# A minibinder against alkylhydroperoxidase

The starting design is a 66-residue, three-helix minibinder that rests its second and third helices against a largely helical surface of an alkylhydroperoxidase from Pseudomonadota. All structures and binding effects here are computed, not measured, and may be mistaken.

Target sequence: MTSEKPVIHEKNDPKLMGYLGQVHVMMAERGLEHSLSALIELRASQINQCAYCVDMHISDARKAGVSQDKLDKVIVWRHVDIFSAPERAALAWTEALTALDRQTDYAKLRSELRKHFSDREITLITTDIGMINLWNRIQISKH

Starting design: SEELKKEVEELRKRLEALAKKNGRGARYHIRFFDIAVKHHKAYPEEFSDEELIEVLRTIVETLAEA

The predicted pose of the binder on its target:
């Protein structure tokens, strides 16, 4: 396979890319907690196998104060006990909305989220998951 | 060109000032700015100086509007 030049999305339509970026400004203004967002974005990027995205989100997570122990273990978060109940609920939601397995019980996962987050916060978390899945696709499409 | 460098630096300063205001929410605009600069350096025949400035200005403007 020959190495093709990447598609330069930010050159082709910088306004479209910038408007998508505004969603993250808005979510931050509305209170999406940065350390939680970084975990969500890292986990989704691992599942989608976007290497560039994983590197960026590890950097973001460190800036947001996520411990190295959590960064090392987020890929196996179900099997360790260092993640809080809210973090575990958000990570389960992230995996469910990234994998989209037809047998997933979304109502049960949403019920677990509601123990820790308001419906407004669940909208922010859900939107962030959707946005990172979009960015993973955009990044992977460049190559 | 020295003129290109100066314009990029001015746009970068404006981006950084807006980023201080917006905190970590601005991280995607910062990334797109950096990606554009890197791609311009890598693909100069397909990404002219004038196009770079227009792209960078647009990125900064969308953050300013946010």

On binder helix 2, Y28 and F32 meet target W135, while R27 and R31 form salt bridges with target D60. The following loop lies along the target's N-terminal segment, and helix 3 crosses target P14, K15 and Y19.

Each step is compared with the reference, the best design so far, and its substitutions are kept only if it improves on that design. Residues belong to the binder unless labeled as the target's.

## Helix 2 arginines and the rim

Step 1 combines R31E and E46D. R31 touches target M56 and pairs with target D60, while E46 pairs with target K5. Predicted affinity is essentially unchanged. E31 hydrogen-bonds to target Y52, D46 keeps its salt bridge, and R24 takes up target D60, which may compensate for the lost pairing.

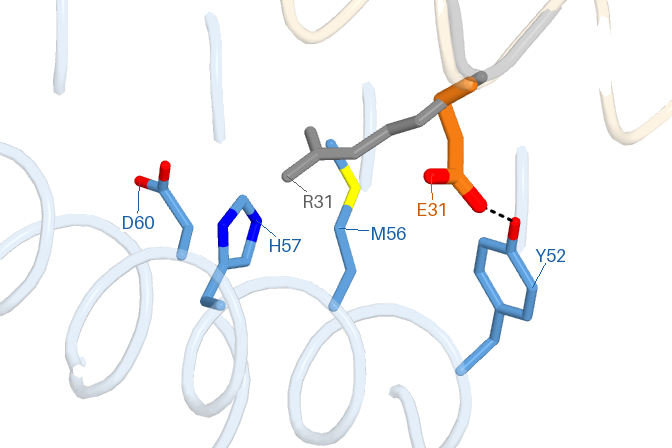
R31E beside target Y52, M56 and D60, with the old side chain gray, the new one orange and target residues blue. Here and below, any dashes link polar atoms that lie close in one sampled model; the discussion ignores those that don't recur across predictions.

Step 2 brings T62M and A66F to the C-terminal end, where T62 lies on target K15, G18 and Y19, and A66 on target Q22 and V25. Predicted affinity decreases. Both side chains reach further, F66 to target M26, but H29 loses its hydrogen bond to the backbone of target G18. The added bulk may unseat helix 2.

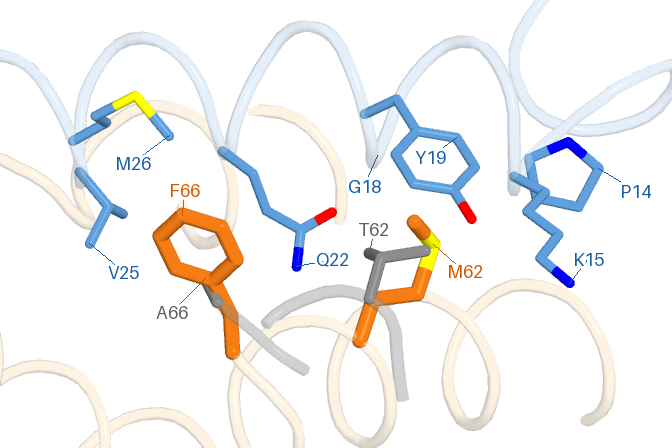
T62M and A66F with target K15, Y19, Q22, V25 and M26.

In step 3, R27N accompanies E46D. R27 bridges target E41 and D60, and E46 pairs with target K5. The result is lower predicted affinity. N27 manages only a hydrogen bond to target D60. Since D46 retains its pairing, the likelier cost is the loss of a long, positive side chain between two acids.

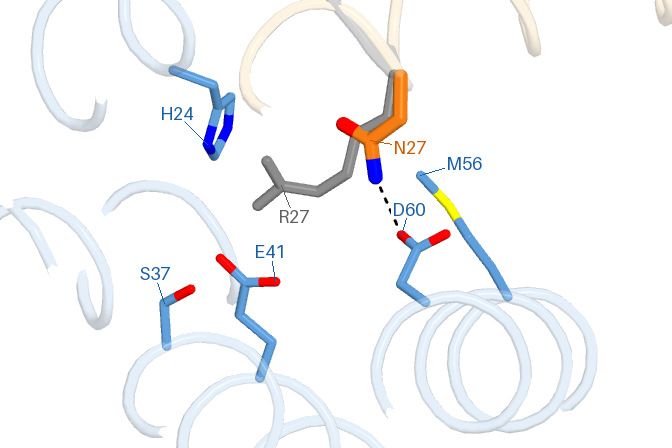
R27N near target S37, E41 and D60.

Step 4 makes Y43W, at a loop residue touching target K5, and E65T, at one hydrogen-bonded to target Y19. Predicted affinity falls. W43 keeps the same partner, but T65 has no stable contact, and T62 and A66 also lose interactions, suggesting a loosened end of helix 3.

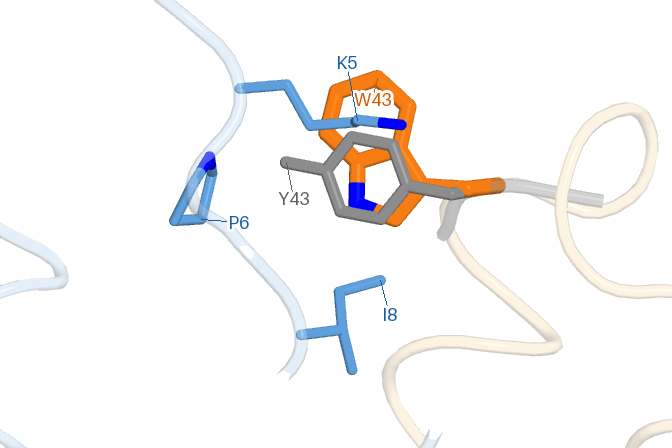
Y43W alongside target K5, P6 and I8.

Step 5 introduces R24Y and V55A. R24 touches target H34 and the backbone of target D60, while V55, on helix 3, meets target K11 and P14. Predicted affinity increases, and this variant becomes the reference. Y24 lies against target H34 and D60, A55 keeps target P14, and Y43 and F47 gain target I8. The smaller alanine may let the loop settle closer, though either substitution could be responsible.

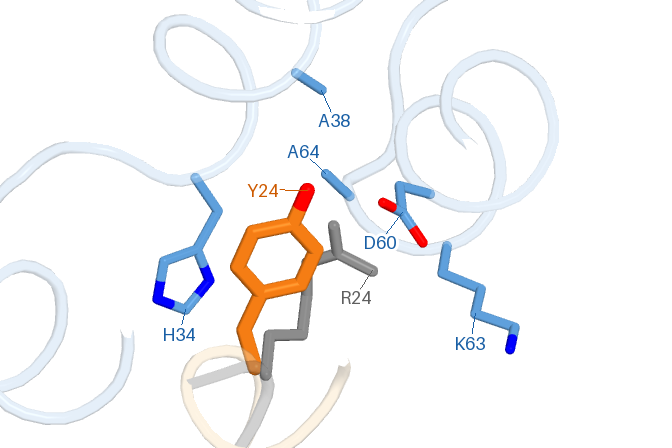
R24Y among target H34, D60 and A64.

## The faces of helices 2 and 3

Step 6 pairs H39F with A55F, at residues touching target I8 and P14, respectively. Predicted affinity drops. Both rings reach target K11, but Y43 and F47 leave target I8, consistent with extra bulk displacing the loop.

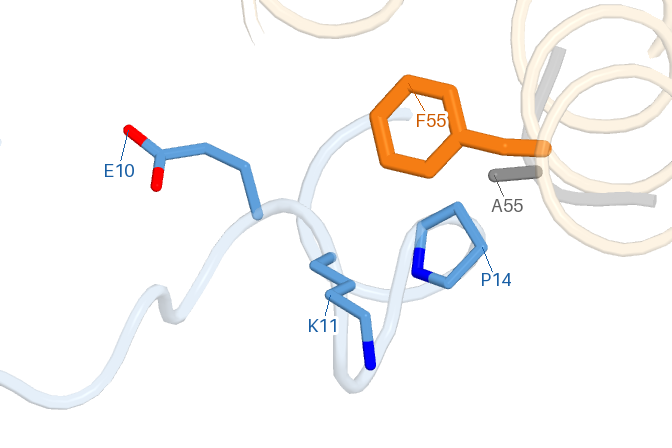
A55F against target E10, K11 and P14.

Step 7 makes H29Q and R31F. H29 lies on target G21 and Q22 and bonds to the backbone of target G18, while R31 engages target M56 and D60. The pair decreases predicted affinity. Q29 keeps the hydrogen bond but loses target Q22, and F31 trades the salt bridge for contact with target Q139. Because step 1 tolerates losing that bridge, the histidine's fit may matter more.

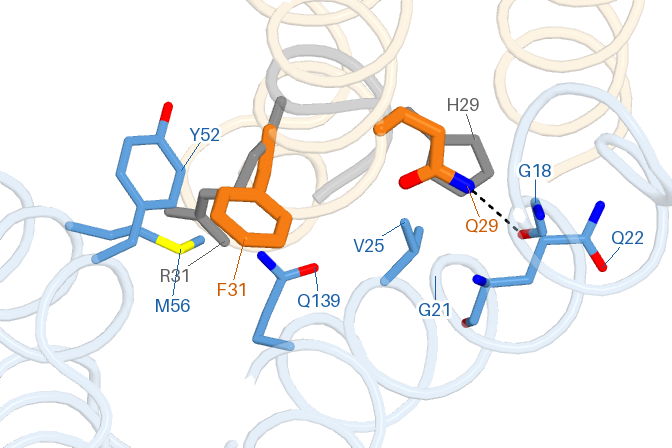
H29Q and R31F with target G18, Q22, M56 and Q139.

Step 8 tests R31Y, again opposite target M56 and D60, with A66H, opposite target Q22 and V25. Predicted affinity holds steady. Y31 stays on target M56, and H66 hydrogen-bonds to target E29. The salt bridge at position 31 seems dispensable, or at least readily offset.

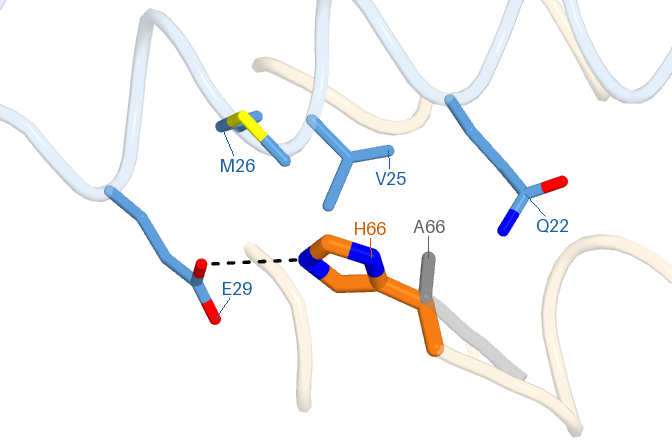
A66H near target Q22, V25 and E29.

In step 9, E51K alters a helix 3 residue touching target K11, and A66L one touching target Q22 and V25. Predicted affinity declines. K51 remains beside the target lysine, where like charges may repel, and L66 loses target V25. Either could account for the result.

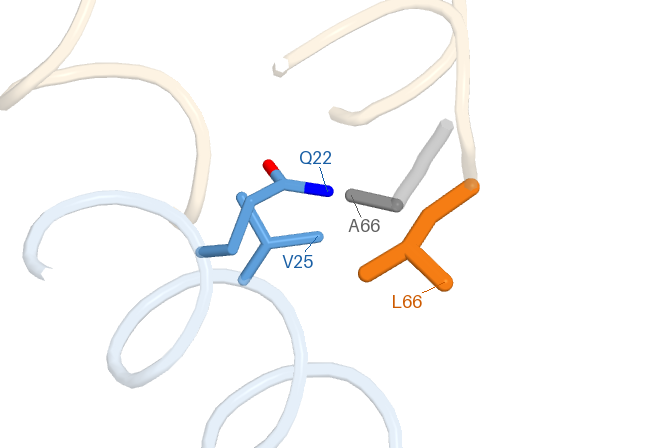
A66L beside target Q22 and V25.

Step 10 applies A55Y and A66Y to the alanines on target P14 and on target Q22 and V25. A decrease in predicted affinity follows. Y55 hydrogen-bonds to the backbone of target E10, and Y66 to target E29, yet Y43 leaves target P6 and I8. As in step 6, a ring at position 55 appears to gain contacts at the loop's expense.

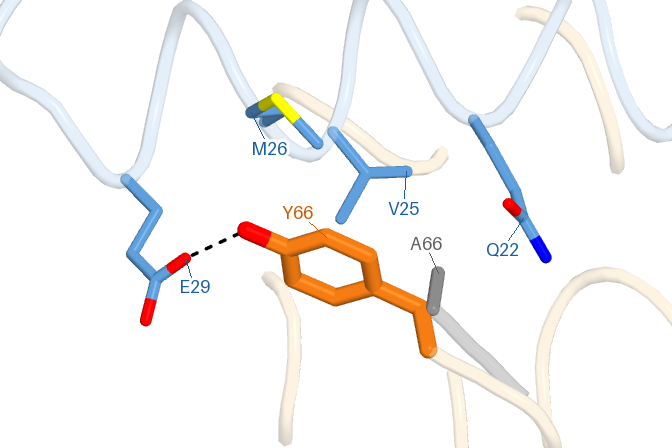
A66Y with target Q22, V25, M26 and E29.

## The target's N-terminal segment and central helices

Step 11 combines H39Y and F47H. Both original residues touch target I8, and F47 also meets target K11. Predicted affinity decreases. Y39 adds target P6, while H47 hydrogen-bonds to target K11 and N12 but leaves target I8, as does Y43. E46 also loses its backbone bond to target K11. The new polar contacts probably do not repay this disruption of the loop.

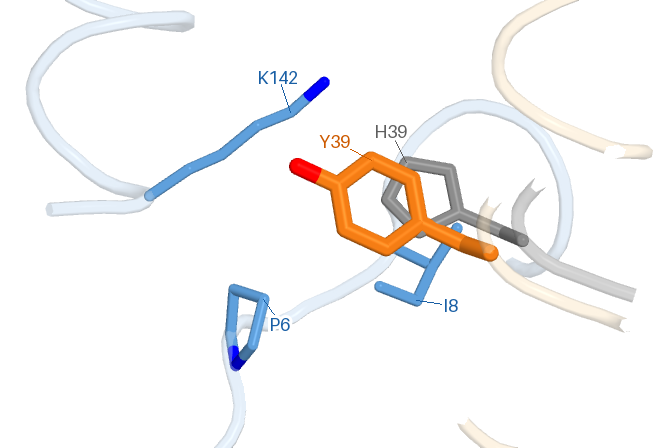
H39Y beside target P6, I8 and K142.

Step 12 makes Y28T and R31N. Y28 rests on target H24 and W135 and hydrogen-bonds to target E41, while R31 engages target M56 and D60. Predicted affinity is lower. T28 still reaches both target rings, but neither N31 nor R27 forms a salt bridge with target D60. Both the lost pairing and threonine's smaller surface may contribute.

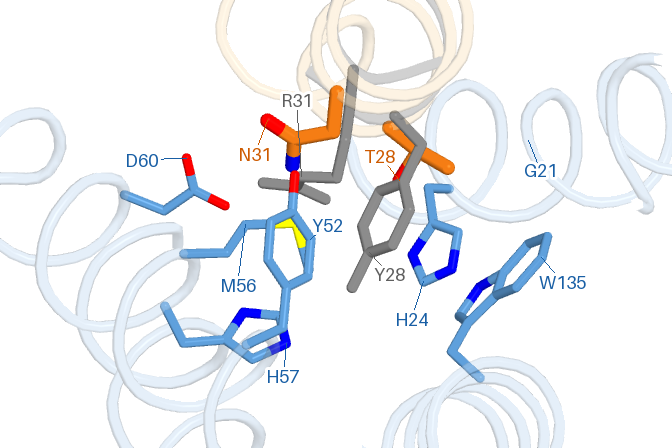
Y28T and R31N among target H24, M56, D60 and W135.

Step 13 joins N22H, at a helix 1 residue that only grazes target V25, with H39E, at one touching target I8. Predicted affinity rises, and both substitutions enter the reference. H22 settles against target V25 and hydrogen-bonds to target E29. E39 keeps target I8, and its charge may suit the nearby target lysines, although no salt bridge appears. The two contributions cannot be separated.

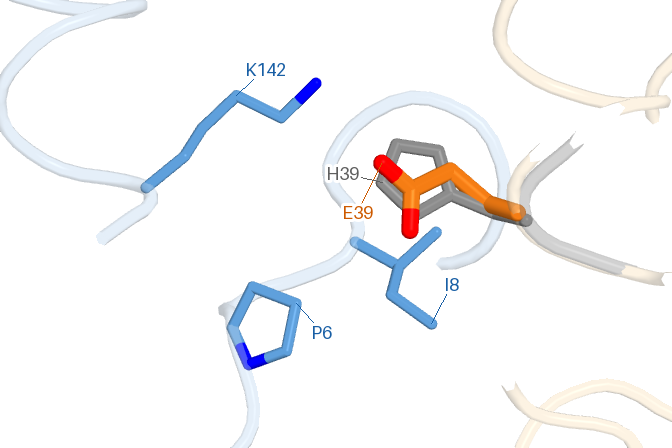
H39E near target P6, I8 and K142.

## Around target H24 and W135, and the loop

Step 14 combines G25M and Y28T. G25 skims target G21, H24, V25 and A28, while Y28 contacts target H24, E41 and W135. Predicted affinity decreases sharply. M25 reaches target V25, A28 and E29, but T28 loses target W135 and H22 comes off target V25. A side chain at this close approach may wedge the helices apart, compounding the loss of the ring.

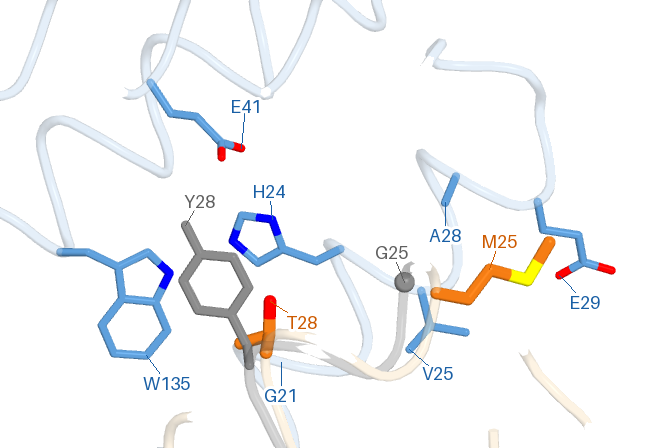
G25M and Y28T with target H24, V25, A28 and W135.

In step 15, F32L replaces a ring touching target M17, G18, G21 and W135, and F47I one touching target I8 and K11. Predicted affinity scarcely moves. L32 retains target M17 and W135, and I47 keeps both partners, so aliphatic side chains seem adequate at both sites.

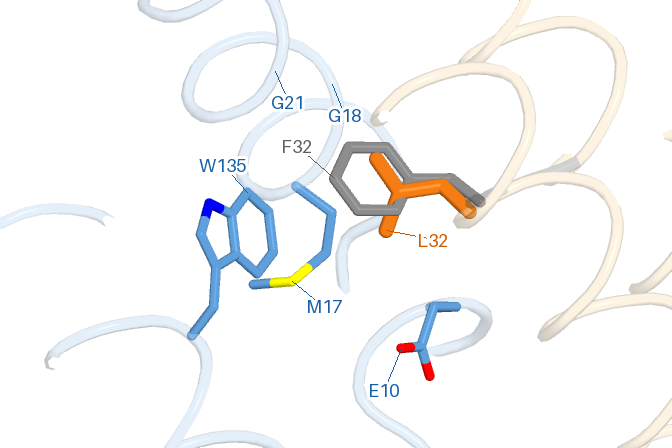
F32L against target M17, G18, G21 and W135.

Step 16 tries G25F and Y28H, at the glycine skimming the target helix and the tyrosine contacting target H24, E41 and W135. The decrease in predicted affinity is large. F25 lies on target A28 and H34, while H28 hydrogen-bonds to target H24 but misses target W135. As in step 14, crowding at position 25 and lost packing at 28 are both plausible causes.

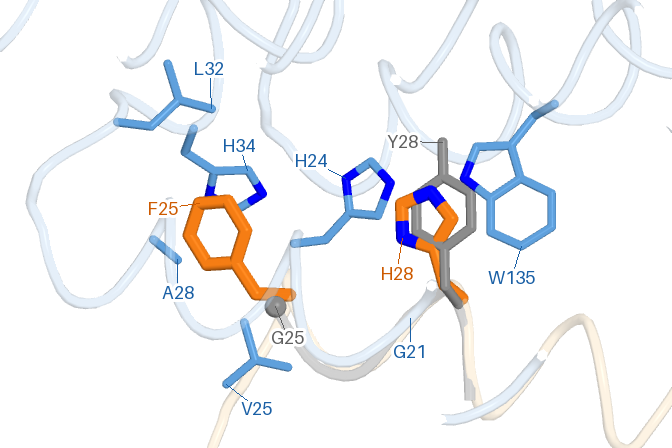
G25F and Y28H among target H24, A28, H34 and W135.

Step 17 makes Y24H and E46Q. Y24 touches target H34, D60 and A64, and E46 pairs with target K5. Predicted affinity stays about level. Binder H24 keeps target H34 and bonds to the backbone of target L32, while Q46 exchanges its salt bridge for a bond to the backbone of target P6. These trades apparently balance.

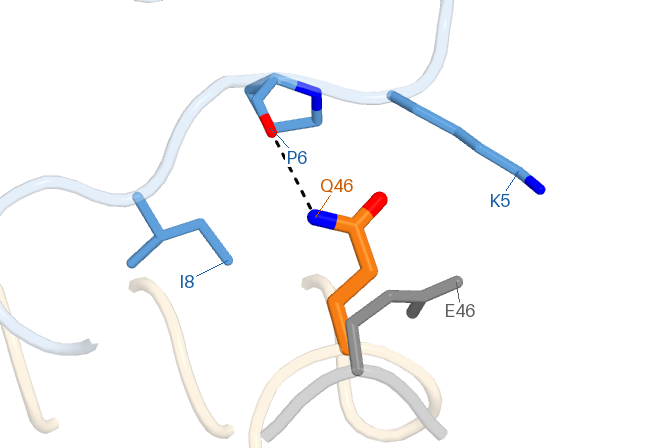
E46Q alongside target K5, P6 and I8.

Step 18 pairs Y28F with F32L. Y28 contacts target H24, E41 and W135, and F32 covers target M17, G18, G21 and W135. Predicted affinity increases, making this the reference. F28 gives up the hydrogen bond to target E41, keeps both target rings and adds target I132. L32 meets target E10, M17 and W135. Better nonpolar packing is the likely reason, and step 15 hints that Y28F matters more, without isolating it.

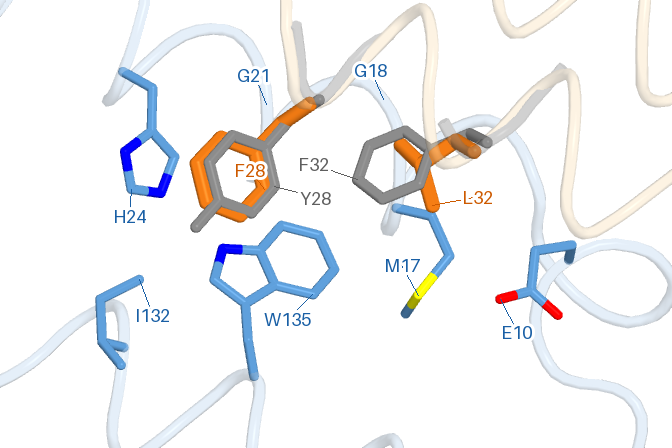
Y28F and F32L with target M17, H24, I132 and W135.

## The whole interface

The best design carries N22H, R24Y, Y28F, F32L, H39E and V55A. Its predicted affinity is far above that of the start, and its interface is modelled with confidence.

Final design: SEELKKEVEELRKRLEALAKKHGYGARFHIRLFDIAVKEHKAYPEEFSDEELIEALRTIVETLAEA

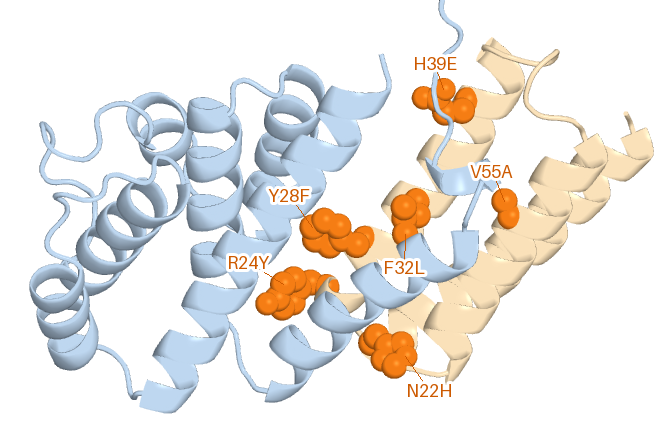
The final complex, with the target pale blue, the binder pale orange and side chains that differ from the start as orange spheres.

Because substitutions come in pairs, preferences at single positions remain inferences. The predictions favor a nonpolar center on target W135, with phenylalanine at 28 and leucine or phenylalanine at 32. Around it, they favor R27 between target E41 and D60, and G25 and H29 close against the target helix. At the rim, they favor histidine at 22, tyrosine or histidine at 24, glutamate at 39, a hydrophobic residue at 47 for target I8, and alanine at 55, with T62 and E65 retained beside target Y19. Positions 31 and 46 appear more permissive.

The predictions disfavor bulk at 25, smaller polar residues at 27 or 28, phenylalanine or tyrosine at 39 or 55, and possibly a positive charge at 51 or a large hydrophobic group at 66. Added contacts seem to offer little when they displace neighbors that already fit.